The starting design is a nanobody that sits across the strands of the T6SS immunity protein Tdi1 C-terminal domain-containing protein, with its framework resting on neighbouring loops. All structures and binding outcomes here are computational predictions, not measurements.

Target: MTRTIGIDFSFTHPVDVSDTVHTLIKGGMTPLCDGALLYLIDEDGLFNWQKTSPSTLAEVLTEMGNRRWADRTVGMSLLFPGAERDFGGDLLFHPGRTCLSYAITINAKRLPNSIFCDMGWYLQRLVPSLEPLGLSEVETQDSP

Starting nanobody: EVQLVESGGGLVQAGGSLRLSCVASGITSSLRRVAWYRQPPGNERDWVATIIHRKIKEADSVKGRFTVSRDNAKNTLYLQMNSLEPEDTATYYCWDFWRRIWGQGTLVTVSS

Structure prediction before any mutation:
Amino acid sequence: MTRTIGIDFSFTHPVDVSDTVHTLIKGGMTPLCDGALLYLIDEDGLFNWQKTSPSTLAEVLTEMGNRRWADRTVGMSLLFPGAERDFGGDLLFHPGRTCLSYAITINAKRLPNSIFCDMGWYLQRLVPSLEPLGLSEVETQDSP
Amino acid sequence: EVQLVESGGGLVQAGGSLRLSCVASGITSSLRRVAWYRQPPGNERDWVATIIHRKIKEADSVKGRFTVSRDNAKNTLYLQMNSLEPEDTATYYCWDFWRRIWGQGTLVTVSS
């Protein structure tokens, strides 16, 4: 069985997609996944993730934030750089943009000798970046 | 082996109501990040409503008419549809954001 690990963030008003991603990058995350950007603009409701060159980051973020996608899910894989390998997962902007989810799907950082995620490590790095954007609630999940 | 199964669709006259269900099987944790989508005939799937834990958001086109709820003990997501209009005719799907799985859909037909 695969564990479900992640964090849901709620905001008092809609967040801007580009501002949010740039804030998280400034806070130490990278959008680079093996030299590429992995992103989602769910144009047709089929949730097909897309891969593109890192040089297109600004264009991708601008398009993800386009108002025509406000009722669609958009997302980007964002990782924390690690000594031997990066770790993290997928950031999803839900329709309406007042809720975000960070799915911890890649090399989840665990507590020592534990199957549980070191959730405090993630929160210490994510909350300070998101709080200025109007963060009002944080919910974590670490379950079978 | 994880599956979502929608039910409750059917033929209904404009102004009527239907309640859709989405039952999850093969999972060990509750449905936390789920949505209803609908696909009108010959069109793409459109977002209807999302539940993220306890936070609910509905598309403007259904706000005030549709209500989303969840029964965690039954691993079931509900969509209560009131004041139905012919434009609501579609196949309705539930979606799990993290597991990235769709149900097979349930058809709703609203006649004038």

Residues are numbered sequentially along each chain, without an antibody scheme.

The binder's R32, R33, H53 and K55 face an acidic patch formed by the target's D8, E137 and E139. In CDR3, W98 lies over the target's T4, I5 and G6, while the binder's Y37, W95, F97 and W102 gather around the target's F47. Each mutant is compared with the template, the best design so far.

## Mutant 1: CDR1

Q: What does R33->V do?

A: It is expected to reduce affinity. Arginine forms a salt bridge with the target's D8 and a hydrogen bond to Q141, whereas valine only grazes D8 and H94. The binder's W98 gains contact with D8, apparently without making up for those polar bonds.

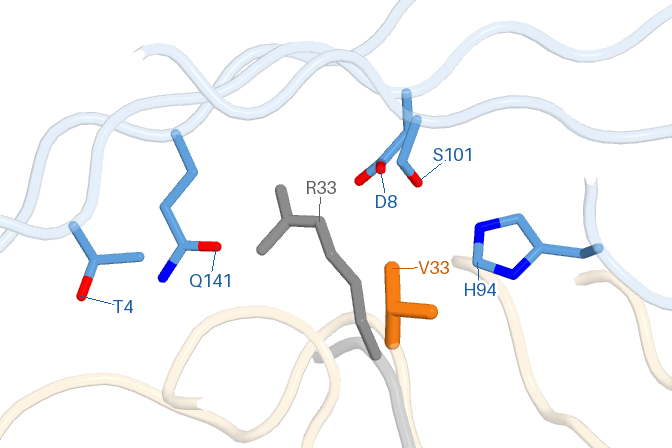
R33->V near the target's D8, H94 and Q141, with the old side chain gray, the new one orange and target residues blue. Here and below, any dashes link polar atoms that lie close in one sampled model; the text counts only contacts that most of the models share.

## Mutant 2: CDR1 and CDR3

Q: How does R33->Y + F97->L fare?

A: It is far inferior by the score. The replacements remove the charge paired with the target's D8 and the ring against its F47, T73 and H94. The model cannot place this mutant reliably, so its contacts offer no explanation.

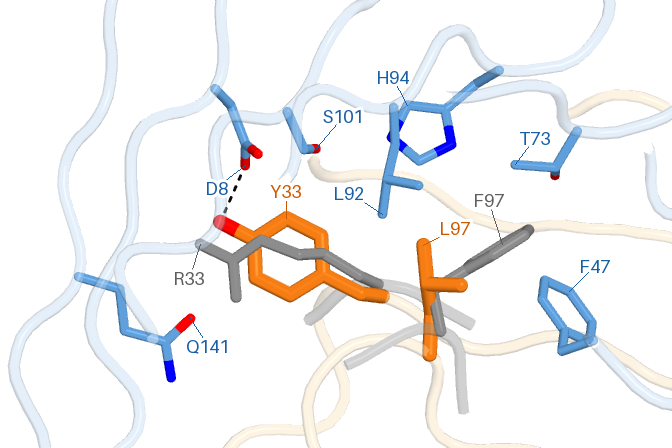
R33->Y + F97->L with the target's D8, F47, T73 and H94.

## Mutant 3: CDR2 and CDR3

Q: What about T50->F + W98->R + R100->L?

A: Affinity is expected to fall sharply, and again no trustworthy placement emerges. Bulk is added near the target's P95, the ring over T4 to G6 is lost, and so is the charge paired with D90. Any of these could be responsible.

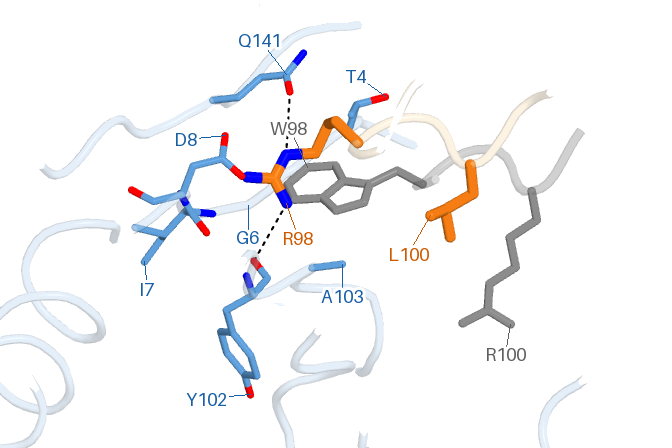
W98->R + R100->L with the target's T4, G6 and A103.

## Mutant 4: CDR1 and CDR2

Q: How does S29->G + I52->V + K57->M compare?

A: It is superior by the score and becomes the template. G29 makes a backbone hydrogen bond with the target's P144, which serine only brushed. V52 keeps isoleucine's contacts with D8, H94 and C99, and M57 settles against H94 and C99, where lysine was scarcely engaged.

The binder's H53 also gains a hydrogen bond to D8, and R54 replaces R32 as the salt-bridge partner of E139. No single replacement can be credited.

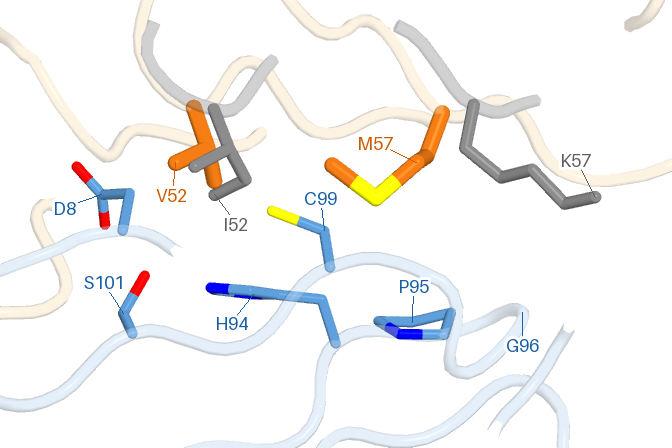
I52->V + K57->M beside the target's D8, H94 and C99.

## Mutant 5: CDR3

Q: What follows from W98->Y?

A: The score is about level, so the template stays. The smaller ring keeps the target's T4, G6 and A103 but lets go of I5 and Y102. New salt bridges from the binder's R32 and R54 may offset this and the loss of H53's bond to D8.

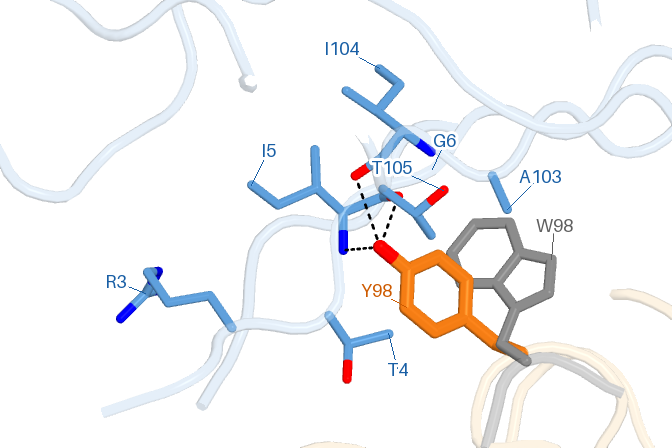
W98->Y over the target's T4, I5, G6 and A103.

## Mutant 6: CDR3

Q: And R100->K?

A: Predicted affinity is essentially unchanged, and the template stands. Arginine leans on the target's W49 and pairs with D90, while lysine hardly reaches D90. Either those contacts matter little, or the binder's R32 compensates by pairing with E139.

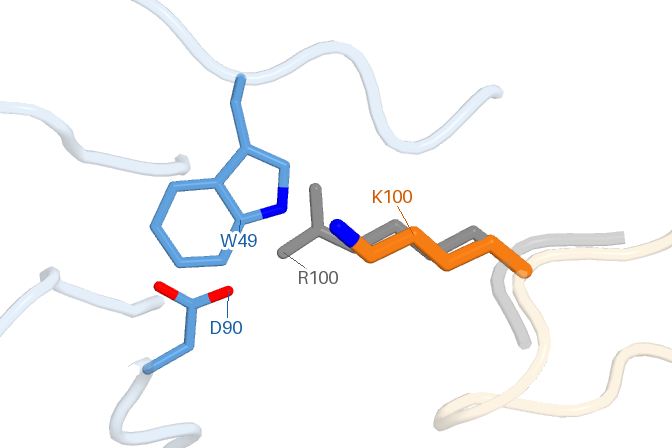
R100->K near the target's W49 and D90.

## Mutant 7: CDR2

Q: What happens with V52->M?

A: This mutant is inferior by the score. Methionine meets the same target residues, D8, H94 and C99, but the neighbouring H53 loses its hold on D8. Mutant 5 tolerated that loss, so it is not a full explanation. A compact, branched side chain may simply fit better.

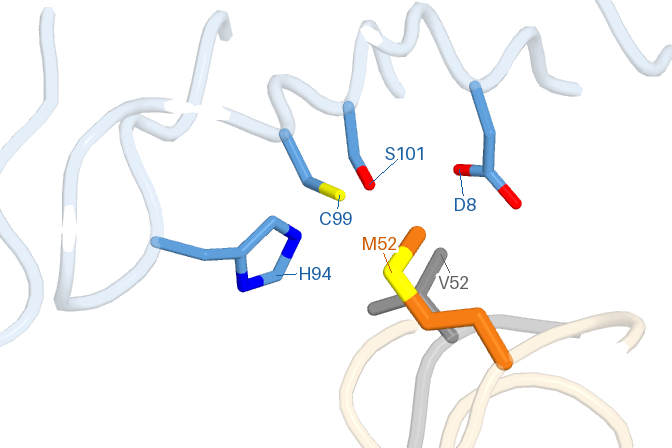
V52->M among the target's D8, H94 and C99.

## Mutant 8: CDR1

Q: What is the effect of R32->N?

A: It is expected to enhance affinity, and the mutant becomes the template. Arginine merely rests against the target's Q141, whereas asparagine hydrogen-bonds to it, and the binder's R33 now lies against Q141 too. Shedding a long, unpaired positive side chain may matter more than the new bond.

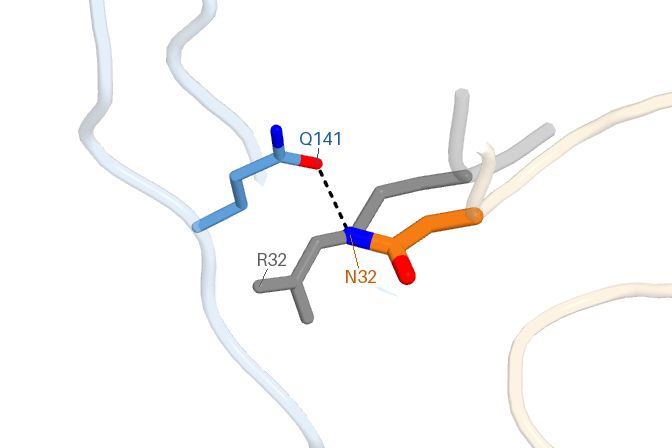
R32->N beside the target's Q141.

## Mutant 9: CDR2

Q: How does H53->D do?

A: The model expects reduced affinity. Histidine hydrogen-bonds to the target's D8 and E139. Aspartate stays against both but loses those bonds and brings its own negative charge, so repulsion is the likely cause.

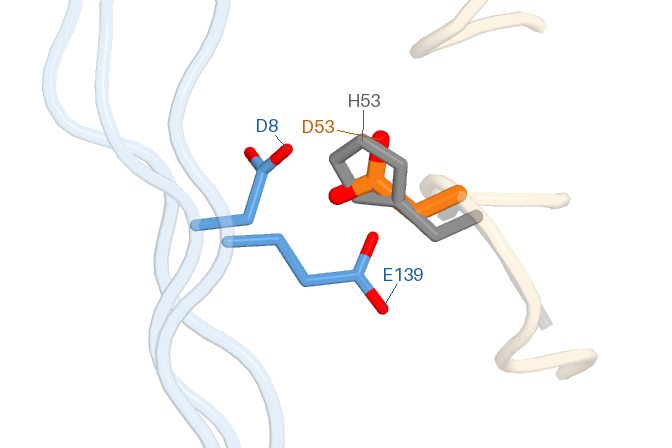
H53->D with the target's D8 and E139.

## Mutant 10: CDR3

Q: What comes of W95->I + W98->R?

A: It is far inferior by the score. I95 still touches the target's F47, but R98 keeps only T4, giving up I5, G6 and A103. The framework's E44 and R45 also lose their grip on the target's D44. Arginine probably covers the flat strand surface poorly, though its effect is not isolated.

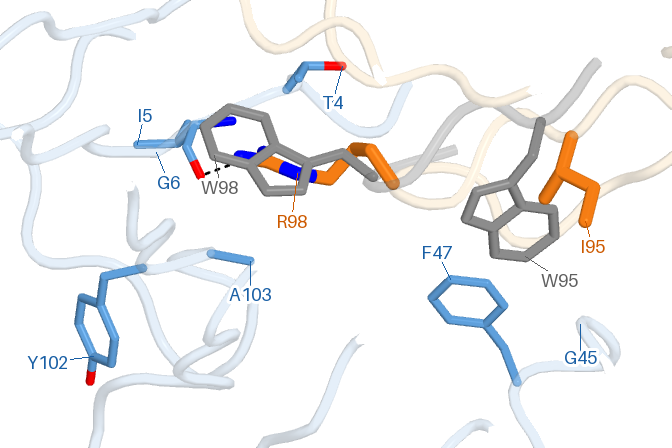
W95->I + W98->R with the target's F47, T4, G6 and A103.

## Mutant 11: CDR3

Q: Where does F97->E + R100->P land?

A: Affinity is expected to drop. E97 keeps the target's L92 and hydrogen-bonds to H94 but leaves F47, and P100 loses W49 without finding a steady partner. A charge beside hydrophobic residues could be costly, as could proline's constraint on the loop.

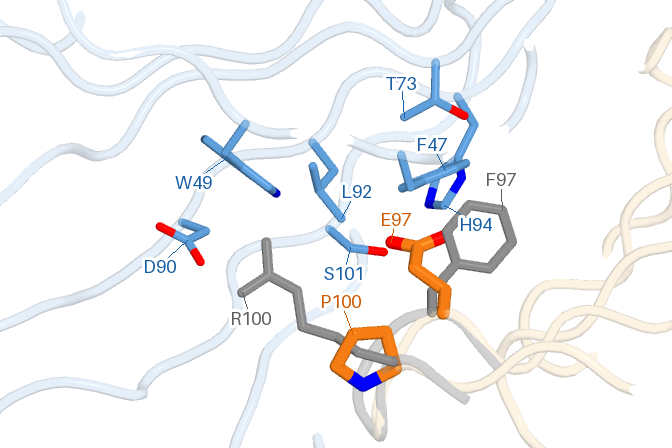
F97->E + R100->P near the target's F47, W49, L92 and H94.

## Mutant 12: CDR1

Q: What does R33->L bring?

A: A large predicted loss of affinity. Leucine touches the target's H94 but abandons D8 and Q141, and the binder's F97 slips off L92. As in mutant 1, arginine's polar bonds appear to go without an adequate substitute.

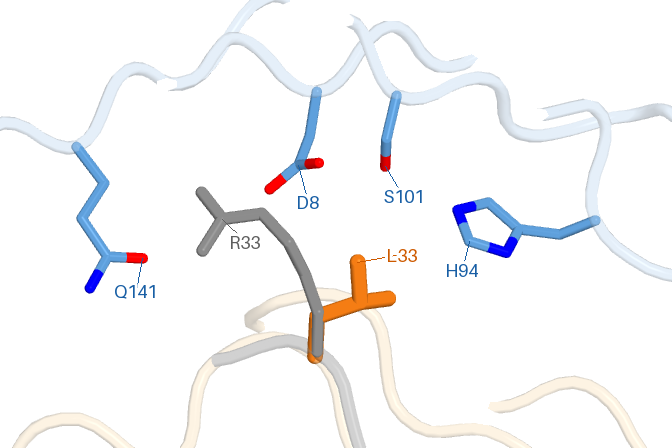
R33->L with the target's D8, H94 and Q141.

## Mutant 13: CDR1

Q: And N32->L?

A: It roughly ties the template, which is kept. Leucine trades the hydrogen bond to the target's Q141 for simple packing, suggesting that the bond itself is dispensable.

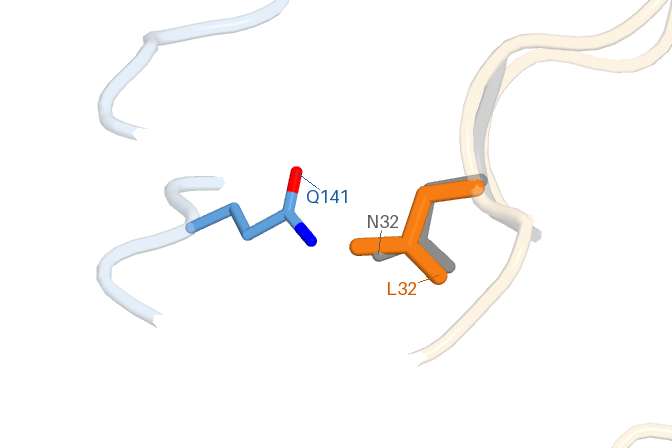
N32->L beside the target's Q141.

## Mutant 14: CDR1 and CDR3

Q: What does R33->V + W98->Y give?

A: It is far superior by the score and becomes the template. V33 gives up arginine's bonds to the target's D8 and Q141. Y98 retains tryptophan's contacts with T4, I5, G6 and A103, extends to D8, S101 and Q141, and hydrogen-bonds to D8 and the backbone of I7.

On earlier templates, valine alone scored lower and tyrosine alone was neutral. Plausibly, the small valine opens space for tyrosine to take over arginine's role at D8.

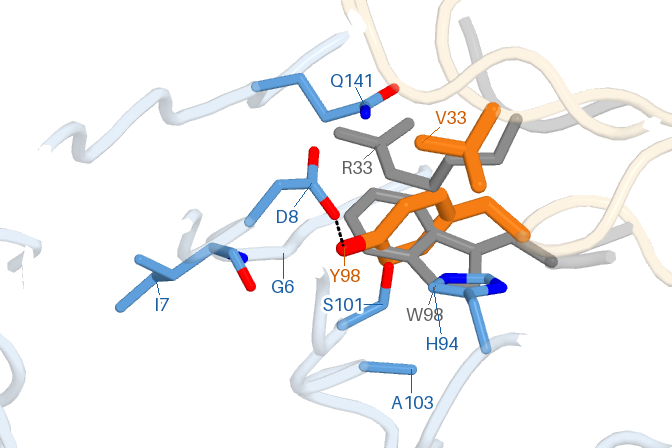
R33->V + W98->Y around the target's I7, D8, S101 and Q141.

## Mutant 15: CDR1 and CDR3

Q: How does N32->E + F97->T fare?

A: Predicted affinity holds about steady, and neither replacement is kept. E32 rests against the target's Q141, while T97 leaves F47 and only skims L92 and H94. The ring at 97 may be dispensable here, unless E32 masks its loss.

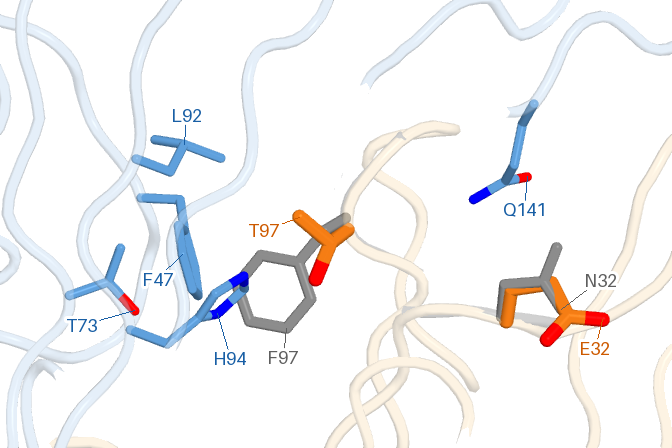
N32->E + F97->T with the target's Q141, F47, L92 and H94.

## Mutant 16: CDR2 and CDR3

Q: What about H53->R + R100->K?

A: The score is comparable, so the template remains. R53 exchanges histidine's hydrogen bonds for a salt bridge with the target's D8 and bonds to the backbone of E139 and T140. K100 preserves the pairing with D90. Both seem to suit their acidic partners without adding a net benefit.

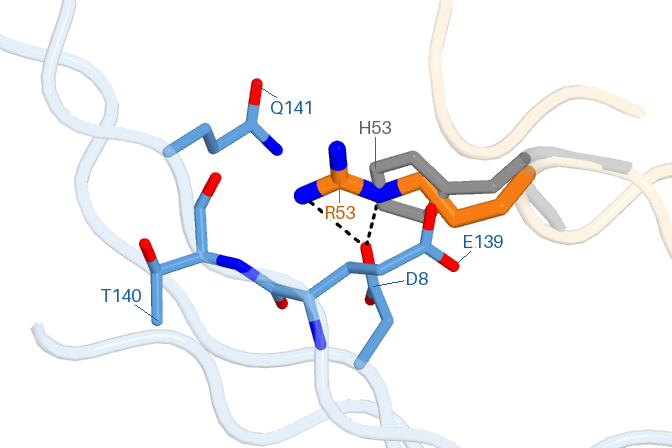
H53->R near the target's D8, E139 and T140.

## What the target wants

The best design is mutant 14, carrying S29->G + R32->N + R33->V + I52->V + K57->M + W98->Y. It is far superior to the start by the score, with a confidently modelled interface.

Final nanobody: EVQLVESGGGLVQAGGSLRLSCVASGITGSLNVVAWYRQPPGNERDWVATIVHRKIMEADSVKGRFTVSRDNAKNTLYLQMNSLEPEDTATYYCWDFYRRIWGQGTLVTVSS

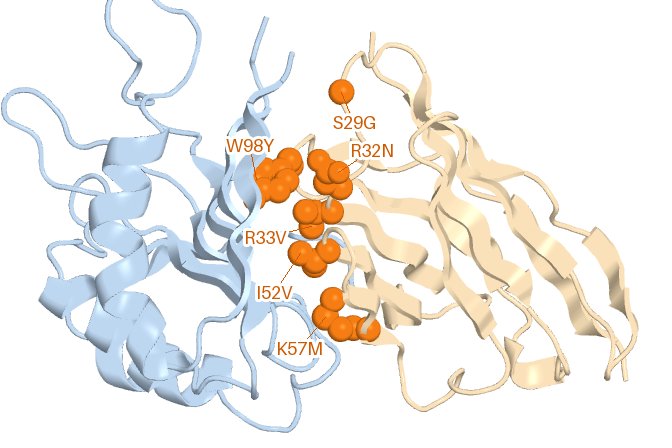
The final complex, with the target pale blue, the binder pale orange and side chains that differ from the start as orange spheres.

The predictions favor an aromatic ring at binder position 98 over the target's T4 to G6, ideally tyrosine reaching D8, paired with a small valine at 33. With tryptophan at 98, position 33 does best as arginine.

In CDR2, they favor a compact hydrophobic residue at 52 against H94 and C99, and histidine or arginine at 53 facing D8 and E139. The binder's R54 and K55 supply positive charge for E137 and E139, and arginine or lysine at 100 meets D90. The binder's Y37, W95 and W102 surround the target's F47, while R45, D46 and W47 hold the target's loops. Positions 32 and 97 appear more forgiving.

The predictions disfavor aspartate at 53, methionine at 52, and removing R33 without giving D8 another partner. Arginine at 98 and proline at 100 are also suspect, although both appear only alongside other replacements.